Nanobody design against a large polyvalent protein-associated domain

The target is a large polyvalent protein-associated domain-containing protein from an Oscillospiraceae bacterium, and the sequence used may be a single domain of it.

Target sequence: MTFPKILDGARVLYYTQQDYYGTVRYTTGEIAEYIRYLVICKYEKDAQYYLFGCNAEYEVVSDFPSVSVEQCMLIAENSYERDVSWIAMN

The site centres on a helix near the target's C-terminus and the strands beside it. The binder is a 119-residue nanobody (VHH), numbered sequentially rather than by an antibody scheme.

Starting binder: QVQLAETGGGLVQPGGARTLSCAASESISRFSILGWYRQAPGKPRELVAEIFRNGAELYGDSLKGRFTISRDNAANTVNLQMNNLAPEDTALYYCNALLFDGGKAREYWGQGTQVTVSS

The predicted pose of the binder on its target:
């Protein structure tokens, strides 16, 4: 209920509960960000979907374009260290 | 750098079958996603099939049942079995791989192999 309906200008279709899904690292190997949410979004004028990784402040720190919601979900399930459970945004 | 090489294209009769193979320069177990896309002249590139690290498969619309993706770990290839081919399946078929561990994604494409179904 409290998750944002818009992220980085894109409409949120699905999101996860807060957890530690993964990290974004500098080329040195040092952790730059923690991915605390996974989000599937759509920009109004873009044909693609996006799988976003967000920090605890709802800032987008990674993105992956995709052809469908199903592809986004499969990418997430095969790319992160935690089980992924999706919550549909109404 | 990862290199992907497709084989198995060529001319096929309508109703025929063909297997495409994609060999990778690194172990295929490293990729989150291995798959096939195709592009016919004048059309956008479209998803044909993908296989994920956990074994899940995803197919383009109307292709499930006719096309089957699989891994061959011994040969280090990802294969596409195509059955009941029709002229509308004529396209340049590309192997695709995504190397991804939750941080940075690196995407690789082959040069493509032509499949032509005679009319």
């Amino acid at each position: 209920m409290t998750f944002p309906k818009i992220l980085d200008g894109a409409r949120v279709l699905y999101y996860t509960q807060q957890d530690y899904y993964g990290t974004v690292r500098y080329t040195t190997g040092e952790i730059a960000e923690y991915i605390r949410y996974l989000v599937i979004c759509k920009y109004e004028k873009d044909a693609q979907y996006y799988l976003f990784g967000c920090n605890a402040e709802y800032e987008v720190v990674s993105d992956f374009p995709s052809v469908s919601v199903e592809q986004c979900m499969l990418i997430a399930e095969n790319s992160y260290e935690r089980d992924v459970s999706w919550i549909a945004m109404n | 750098q990862v290199q992907l090489a497709e084989t198995g294209g060529g001319l096929v009769q309508p109703g025929g079958a063909r297997t495409l193979s994609c060999a990778a320069s690194e172990s295929i177990s490293r990729f989150s996603i291995l798959g096939w896309y195709r592009q016919a002249p004048g059309k956008p590139r479209e998803l044909v099939a993908e296989i994920f690290r956990n074994g899940a498969e995803l197919y383009g619309d109307s292709l499930k049942g006719r096309f089957t993706i699989s891994r061959d770990n011994a040969a280090n290839t990802v294969n596409l079995q195509m059955n009941n081919l029709a002229p509308e399946d004529t396209a340049l078929y590309y192997c695709n791989a995504l190397l991804f561990d939750g941080g940075k994604a690196r995407e690789y494409w082959g040069q493509g192999t032509q499949v032509t179904v005679s009319s």

At the start, binder Y37 (framework) and E50 (CDR2) hydrogen bond to target Q71, while binder I33 (CDR1), F52 and L58 (both CDR2) lie against the helix. Binder R53 and N54 (CDR2) meet target N78, and binder F100 and A105 (CDR3) reach target F64.

All structures and binding effects here are computed by a prediction model, and none comes from a laboratory test. Each round mutates the incumbent, meaning the best binder so far, and is compared with it.

Round 1. The affinity annotation for L58N/F100L/G102I is a predicted decline from the incumbent. Binder L58 rests on target E70, Q71 and L74, and F100 on target F64, I75, S79 and Y80, while G102 in CDR3 only grazes the surface. The variant has no reliable pose, so its contacts are unknown. A polar asparagine may cover the helix less well than leucine, but the three effects cannot be separated.

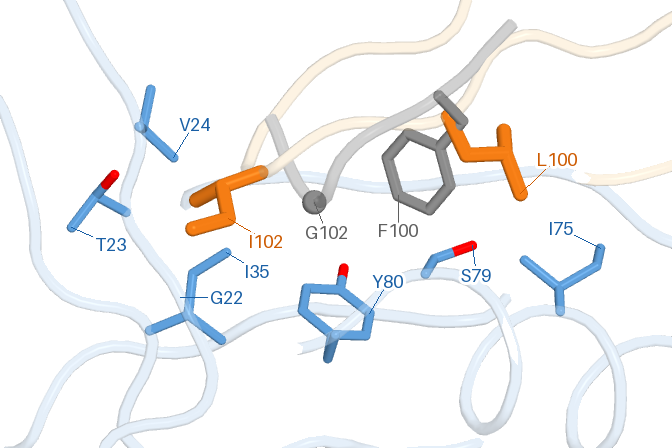
F100L and G102I are shown with target T23, I35, I75, S79 and Y80, with old side chains in gray, new ones in orange and target residues in blue. In every panel, a dashed line is a polar contact in that particular model; a bond that most other predictions lack is treated as absent in the text.

Round 2. For N54L, the predicted binding call is weakened relative to the incumbent. Binder N54 lies against target N78 and hydrogen bonds to it through the backbone. With leucine, the model cannot place the binder confidently. Leucine has the same backbone groups, so the loss may reflect asparagine's ability to support a tight turn, or its better match to a polar neighbour.

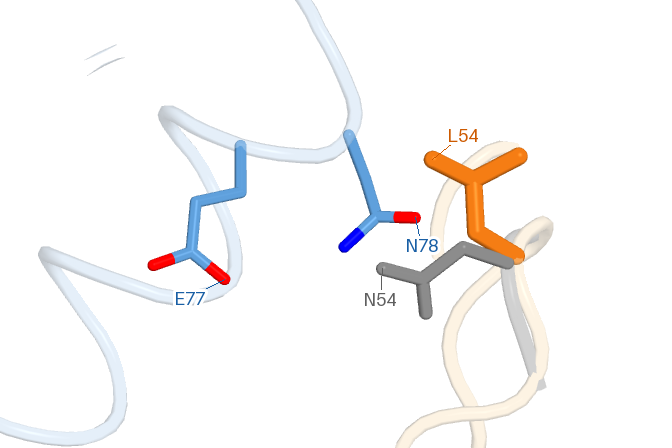
N54L is shown with target E77 and N78.

Round 3. The F52Y/R53S/G103S variant is predicted to bind less tightly than the incumbent. Binder F52 covers target L74, I75 and N78, R53 makes a backbone hydrogen bond to N78, and G103 in CDR3 brushes target T23. No dependable complex emerges. Tyrosine keeps the ring, whereas the serines shorten one side chain and restrict a flexible glycine, but none can be blamed individually.

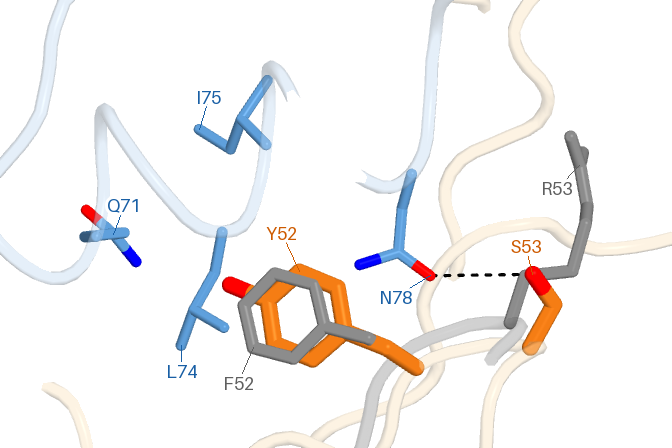
F52Y and R53S are shown with target Q71, L74, I75 and N78.

Round 4. The annotation for I33W/F100V/G102I is a computed decline in affinity from the incumbent. Binder I33 and F100 both touch target I75, and the mutations greatly enlarge the first and shrink the second, while adding bulk at the lightly engaged G102. The binding mode becomes uncertain. Crowding at 33 and lost coverage at 100 are both plausible causes.

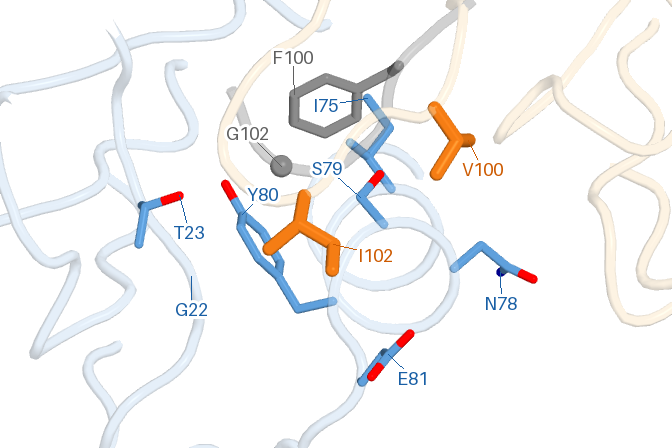
F100V and G102I are shown with target T23, I75, N78, S79 and Y80.

Round 5. For F52V, the modelled binding call is weaker than the incumbent. The binder's phenylalanine spans target L74, I75 and N78, and with valine there is no trustworthy pose. Valine is hydrophobic too, so this single mutation suggests that the position needs the reach and flat face of a ring.

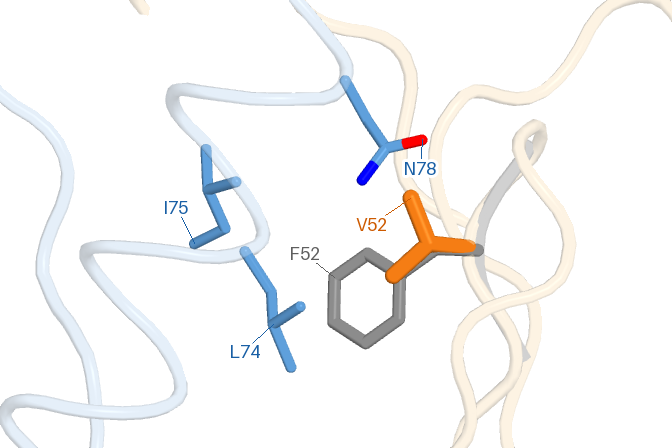
F52V is shown with target L74, I75 and N78.

Round 6. The E50L/L58H/G102H variant is expected to bind less tightly than the incumbent. Leucine cannot reproduce the hydrogen bond from binder E50 to target Q71, and histidine puts a polar ring where L58 meets the same stretch of helix. The model settles on no clear arrangement. Disruption around Q71 is a reasonable inference, though the histidine at 102 may also contribute.

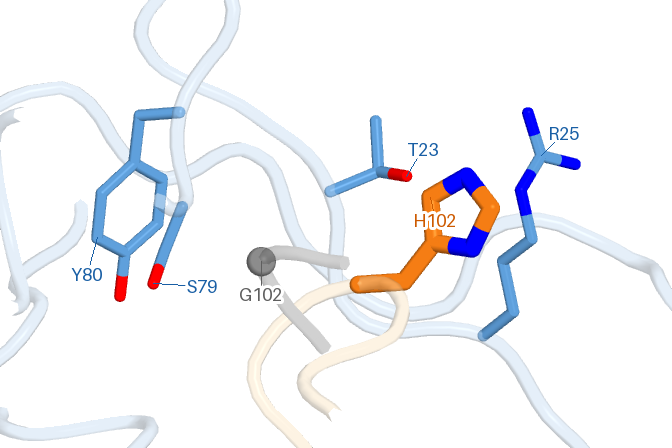
G102H is shown with target T23, R25, S79 and Y80.

Round 7. N54H/L58K/G102V is annotated with a predicted drop in affinity from the incumbent. It replaces the binder's asparagine at target N78, puts a charge in place of the leucine on target L74, and stiffens CDR3 with valine. The docking is unreliable, so nothing shows whether the lysine could pair with target E70. The result agrees with round 2 on keeping N54, without isolating it.

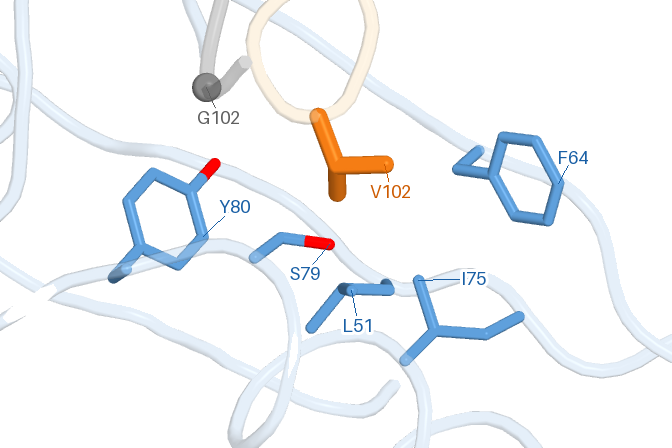
G102V is shown with target L51, F64, I75, S79 and Y80.

Round 8. The call on R53W/N54S/G103F is weakened predicted binding relative to the incumbent. Both binder residues that make backbone hydrogen bonds to target N78 change together, and a large ring replaces the glycine near target T23. No convincing pose results. Either loop may lose its shape, and the contacts cannot say which.

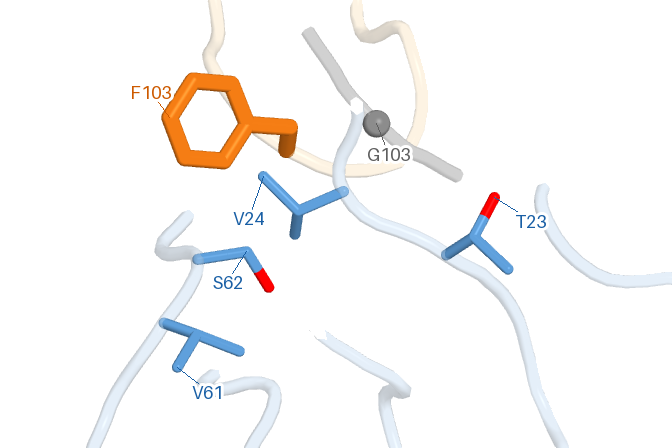
G103F is shown with target T23, V24, V61 and S62.

Round 9. The E50Q/L58N/G102T variant binds less tightly than the incumbent in the prediction. Glutamine could in principle still hydrogen bond to target Q71, but it lacks the charge of binder E50. Asparagine again removes the nonpolar side chain from target L74, and threonine adds a branch at 102. The variant's placement is too doubtful to distinguish these effects, and the starting binder remains the incumbent.

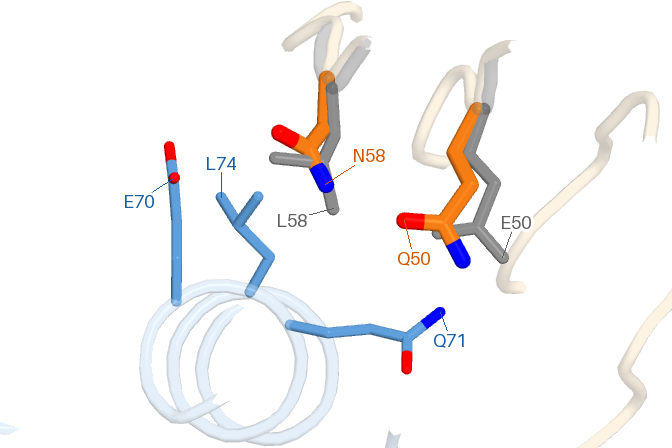
L58N and E50Q are shown with target E70, Q71 and L74.

Round 10. The affinity annotation for I33V/F52Y/G102N is a large predicted improvement over the incumbent. Binder Y52 keeps the ring contacts with target L74, I75 and N78, while the shorter V33 nearly lets go of I75. Binder N102 settles against target R25, where glycine only skimmed T23, I35, S79 and Y80.

Elsewhere, binder S32 (CDR1) gains a hydrogen bond to target S79, R53 now lies against N78, and L98 (CDR3) reaches I75. This spread suggests that the loops seat better as a whole, although no one mutation can take the credit. F52Y also appears in round 3, so its companions or context evidently matter. All three mutations are carried forward.

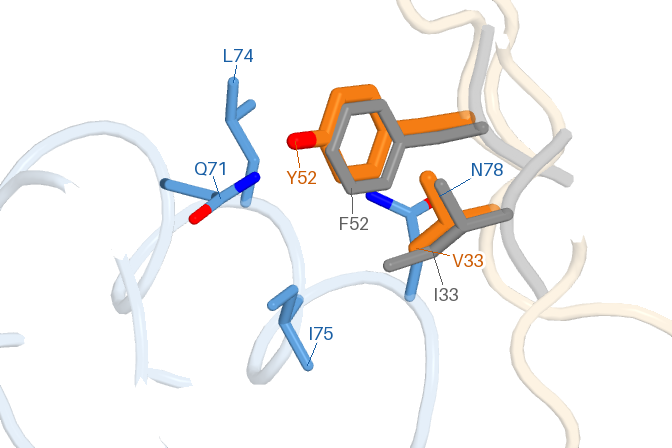
F52Y and I33V are shown with target Q71, L74, I75 and N78.

Round 11. For N102F, the computed binding call is essentially unchanged from the incumbent. The binder's asparagine rests on target R25, whereas phenylalanine makes only glancing contact with T23, V24 and R25. The position thus tolerates a large hydrophobic group here, which argues against bulk at 102 as the explanation for earlier losses. N102 stays.

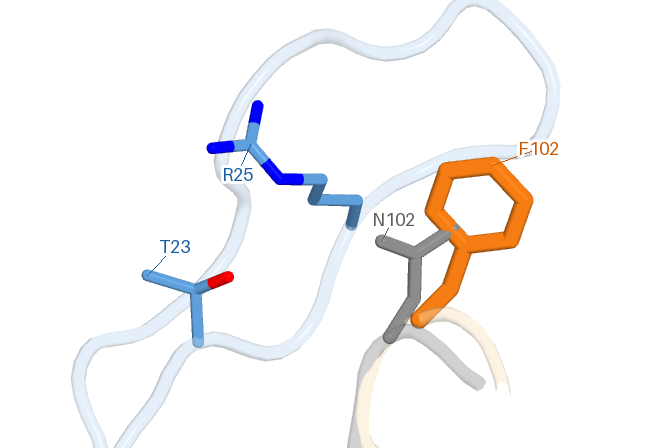
N102F is shown with target T23 and R25.

Round 12. The S32N/K104R/A105F variant is predicted to bind far more tightly than the incumbent. In CDR3, binder A105 touches only target F64, but F105 reaches L51, F64, I75, S79 and Y80, apparently filling a largely hydrophobic hollow between helix and strands. Binder K104 has no lasting contact, while R104 hydrogen bonds to the backbone of target R25.

Binder N32 keeps the serine's hydrogen bond to the target N78 backbone but gives up its contacts with S79. Binder R53 also loses a bond to the N78 backbone. The new ring and the arginine plausibly outweigh these losses, though neither is tested alone. This variant becomes the incumbent.

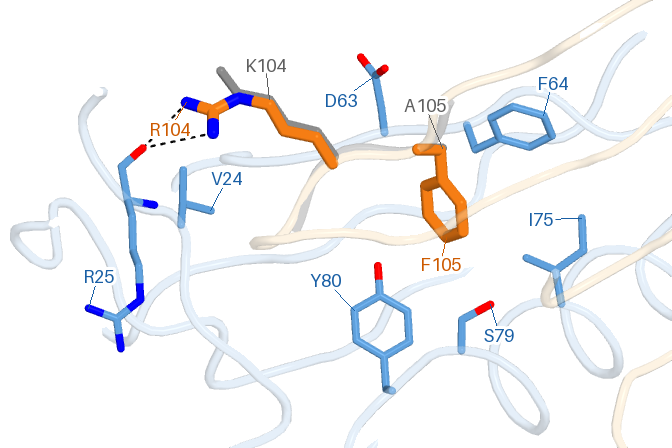
A105F and K104R are shown with target R25, F64, I75, S79 and Y80.

Round 13. R53K is annotated with no real departure from the incumbent's predicted affinity. Lysine keeps the binder's backbone hydrogen bond to target N78 but no longer leans on that residue as arginine does. That extra contact seems to add little, at least when a long, positive side chain remains. R53 is retained.

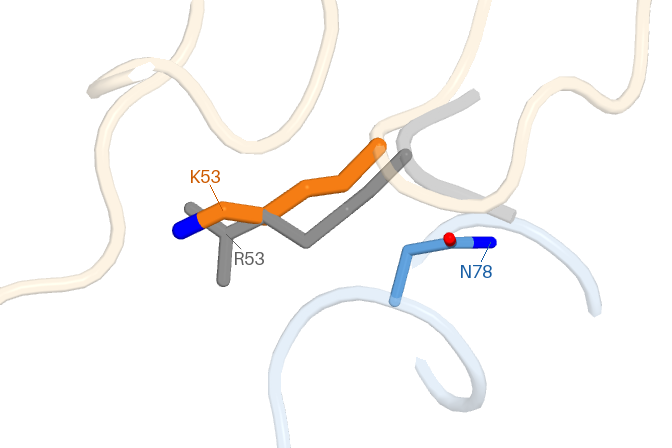
R53K is shown with target N78.

Round 14. For Y52L/L98I/G103L, the predicted call is greatly weakened binding relative to the incumbent. Binder Y52 loses its ring over target L74, I75 and N78, and L98, which sits on target F64 and I75, changes its branching. Binder G103, by now joined to target T23 by a backbone-to-backbone hydrogen bond, acquires a side chain. No credible complex is found. Losing the ring echoes round 5, but all three changes could contribute.

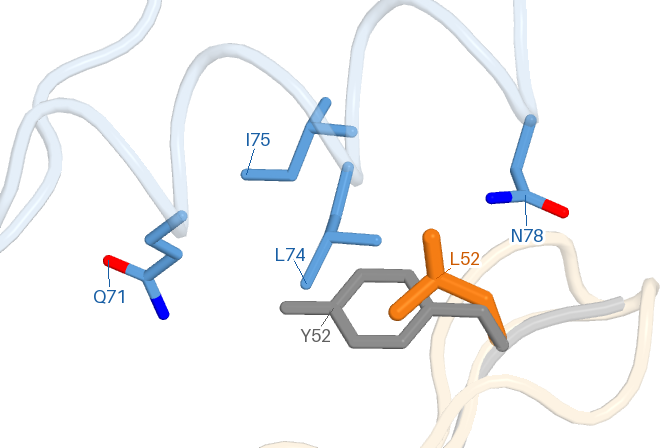
Y52L is shown with target Q71, L74, I75 and N78.

Round 15. The E50Q/Y52W/F105V variant is expected to bind far less tightly than the incumbent. It neutralises the binder's partner for target Q71, enlarges the ring on the helix, and shrinks the side chain lying among target L51, F64, I75 and Y80. The model offers no secure pose. Valine probably leaves the hollow underfilled, though the two CDR2 mutations may matter as much.

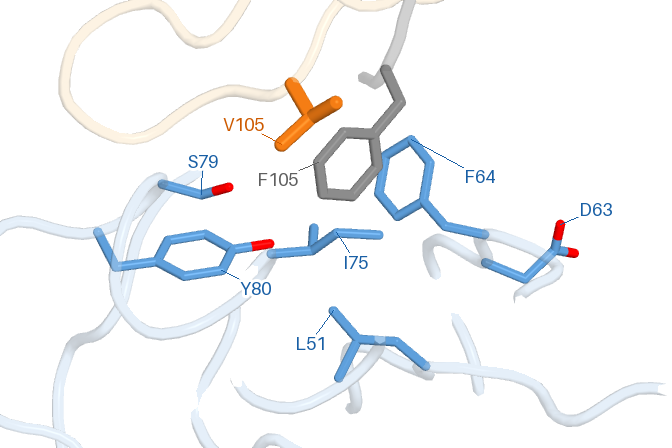
F105V is shown with target L51, F64, I75, S79 and Y80.

Round 16. The annotation for E107Q is no appreciable change from the incumbent in modelled affinity. At this CDR3 position, glutamate and glutamine both rest against target F64. The contact appears to depend on their shared shape more than on charge. E107 stays.

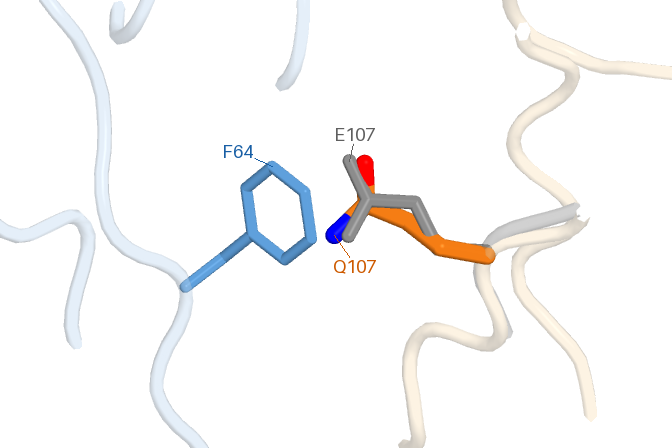
E107Q is shown with target F64.

Round 17. For F100L, the predicted binding call is improved relative to the incumbent. By this stage binder F100 touches only target S79 and Y80, while L98 and F105 cover F64 and I75. Leucine keeps both remaining contacts, and binder N32 comes to rest on S79. The smaller side chain may let the neighbouring loops settle closer. The same mutation belongs to the losing variant of round 1, where it has other companions and F105 is absent. F100L is carried forward.

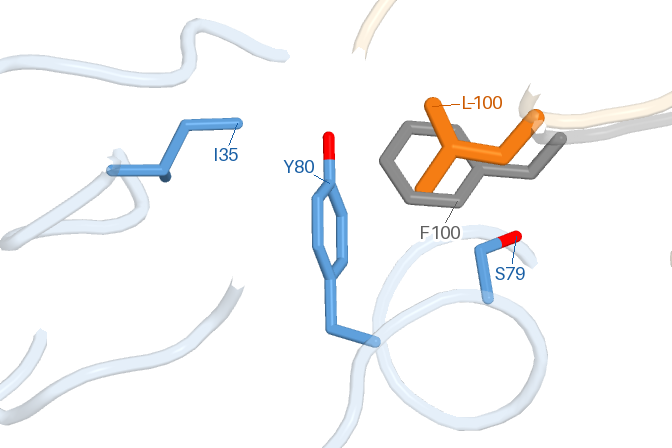
F100L is shown with target I35, S79 and Y80.

Round 18. The G103K variant is predicted to bind far less tightly than the incumbent. Lysine contacts target V24, but the backbone-to-backbone hydrogen bond between binder G103 and target T23 disappears. Glycine probably allows a close approach or backbone angle that a side chain hinders. This fits the losses with serine, phenylalanine and leucine here, although only lysine is tested alone. G103 is kept.

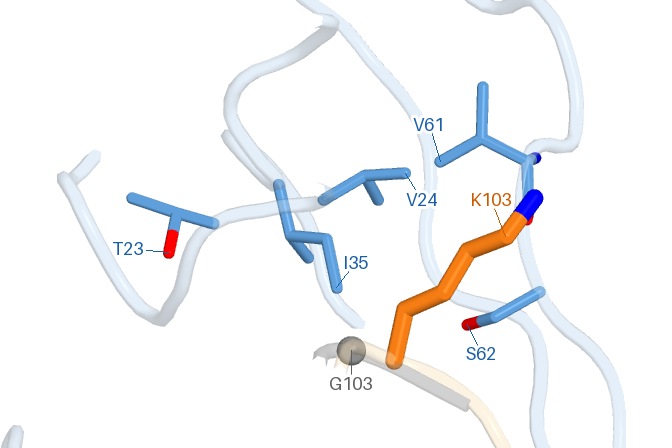
G103K is shown with target T23, V24, I35, V61 and S62.

The best design overall is the round 17 variant, which carries S32N/I33V/F52Y/F100L/G102N/K104R/A105F. Its interface is modelled with confidence, and it is predicted to bind far more tightly than the start.

Final binder: QVQLAETGGGLVQPGGARTLSCAASESISRFNVLGWYRQAPGKPRELVAEIYRNGAELYGDSLKGRFTISRDNAANTVNLQMNNLAPEDTALYYCNALLLDNGRFREYWGQGTQVTVSS

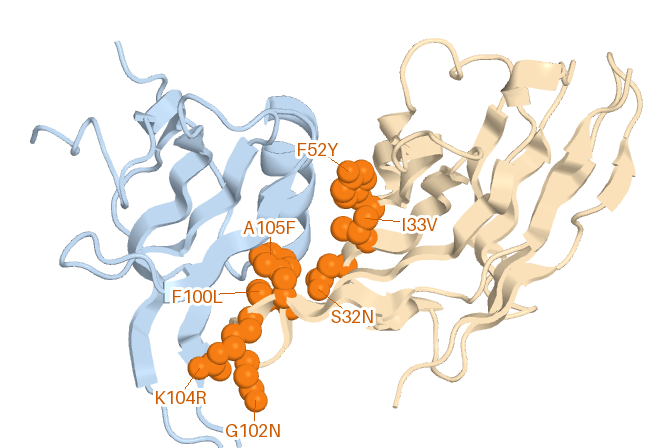
The whole final complex is shown with the target in pale blue, the binder in pale orange and the side chains that differ from the start as orange spheres.

The predictions favor a binder that covers the target's hydrophobic patch and makes hydrogen bonds around its rim. Over target L74 and I75, they favor a single aromatic ring at binder 52, flanked by L58. Around target L51, F64, I75 and Y80, the preferred binder set is F105 and L98, with leucine rather than a second phenylalanine at 100.

On the rim, the favored design meets target Q71 with binder Y37 and E50, and target N78 with binder N32, N54 and arginine or lysine at 53. Along the target strand from T23 to R25, it uses glycine at binder 103 and backbone-directed hydrogen bonds from N102 and R104. Binder 102 and 107 tolerate the single swaps tried.

The clearest things to avoid, each predicted to hurt on its own, are valine at binder 52, leucine at 54 and lysine in place of G103. Replacing E50, making 58 polar and shrinking F105 also look unfavorable, but that evidence comes only from combined mutations.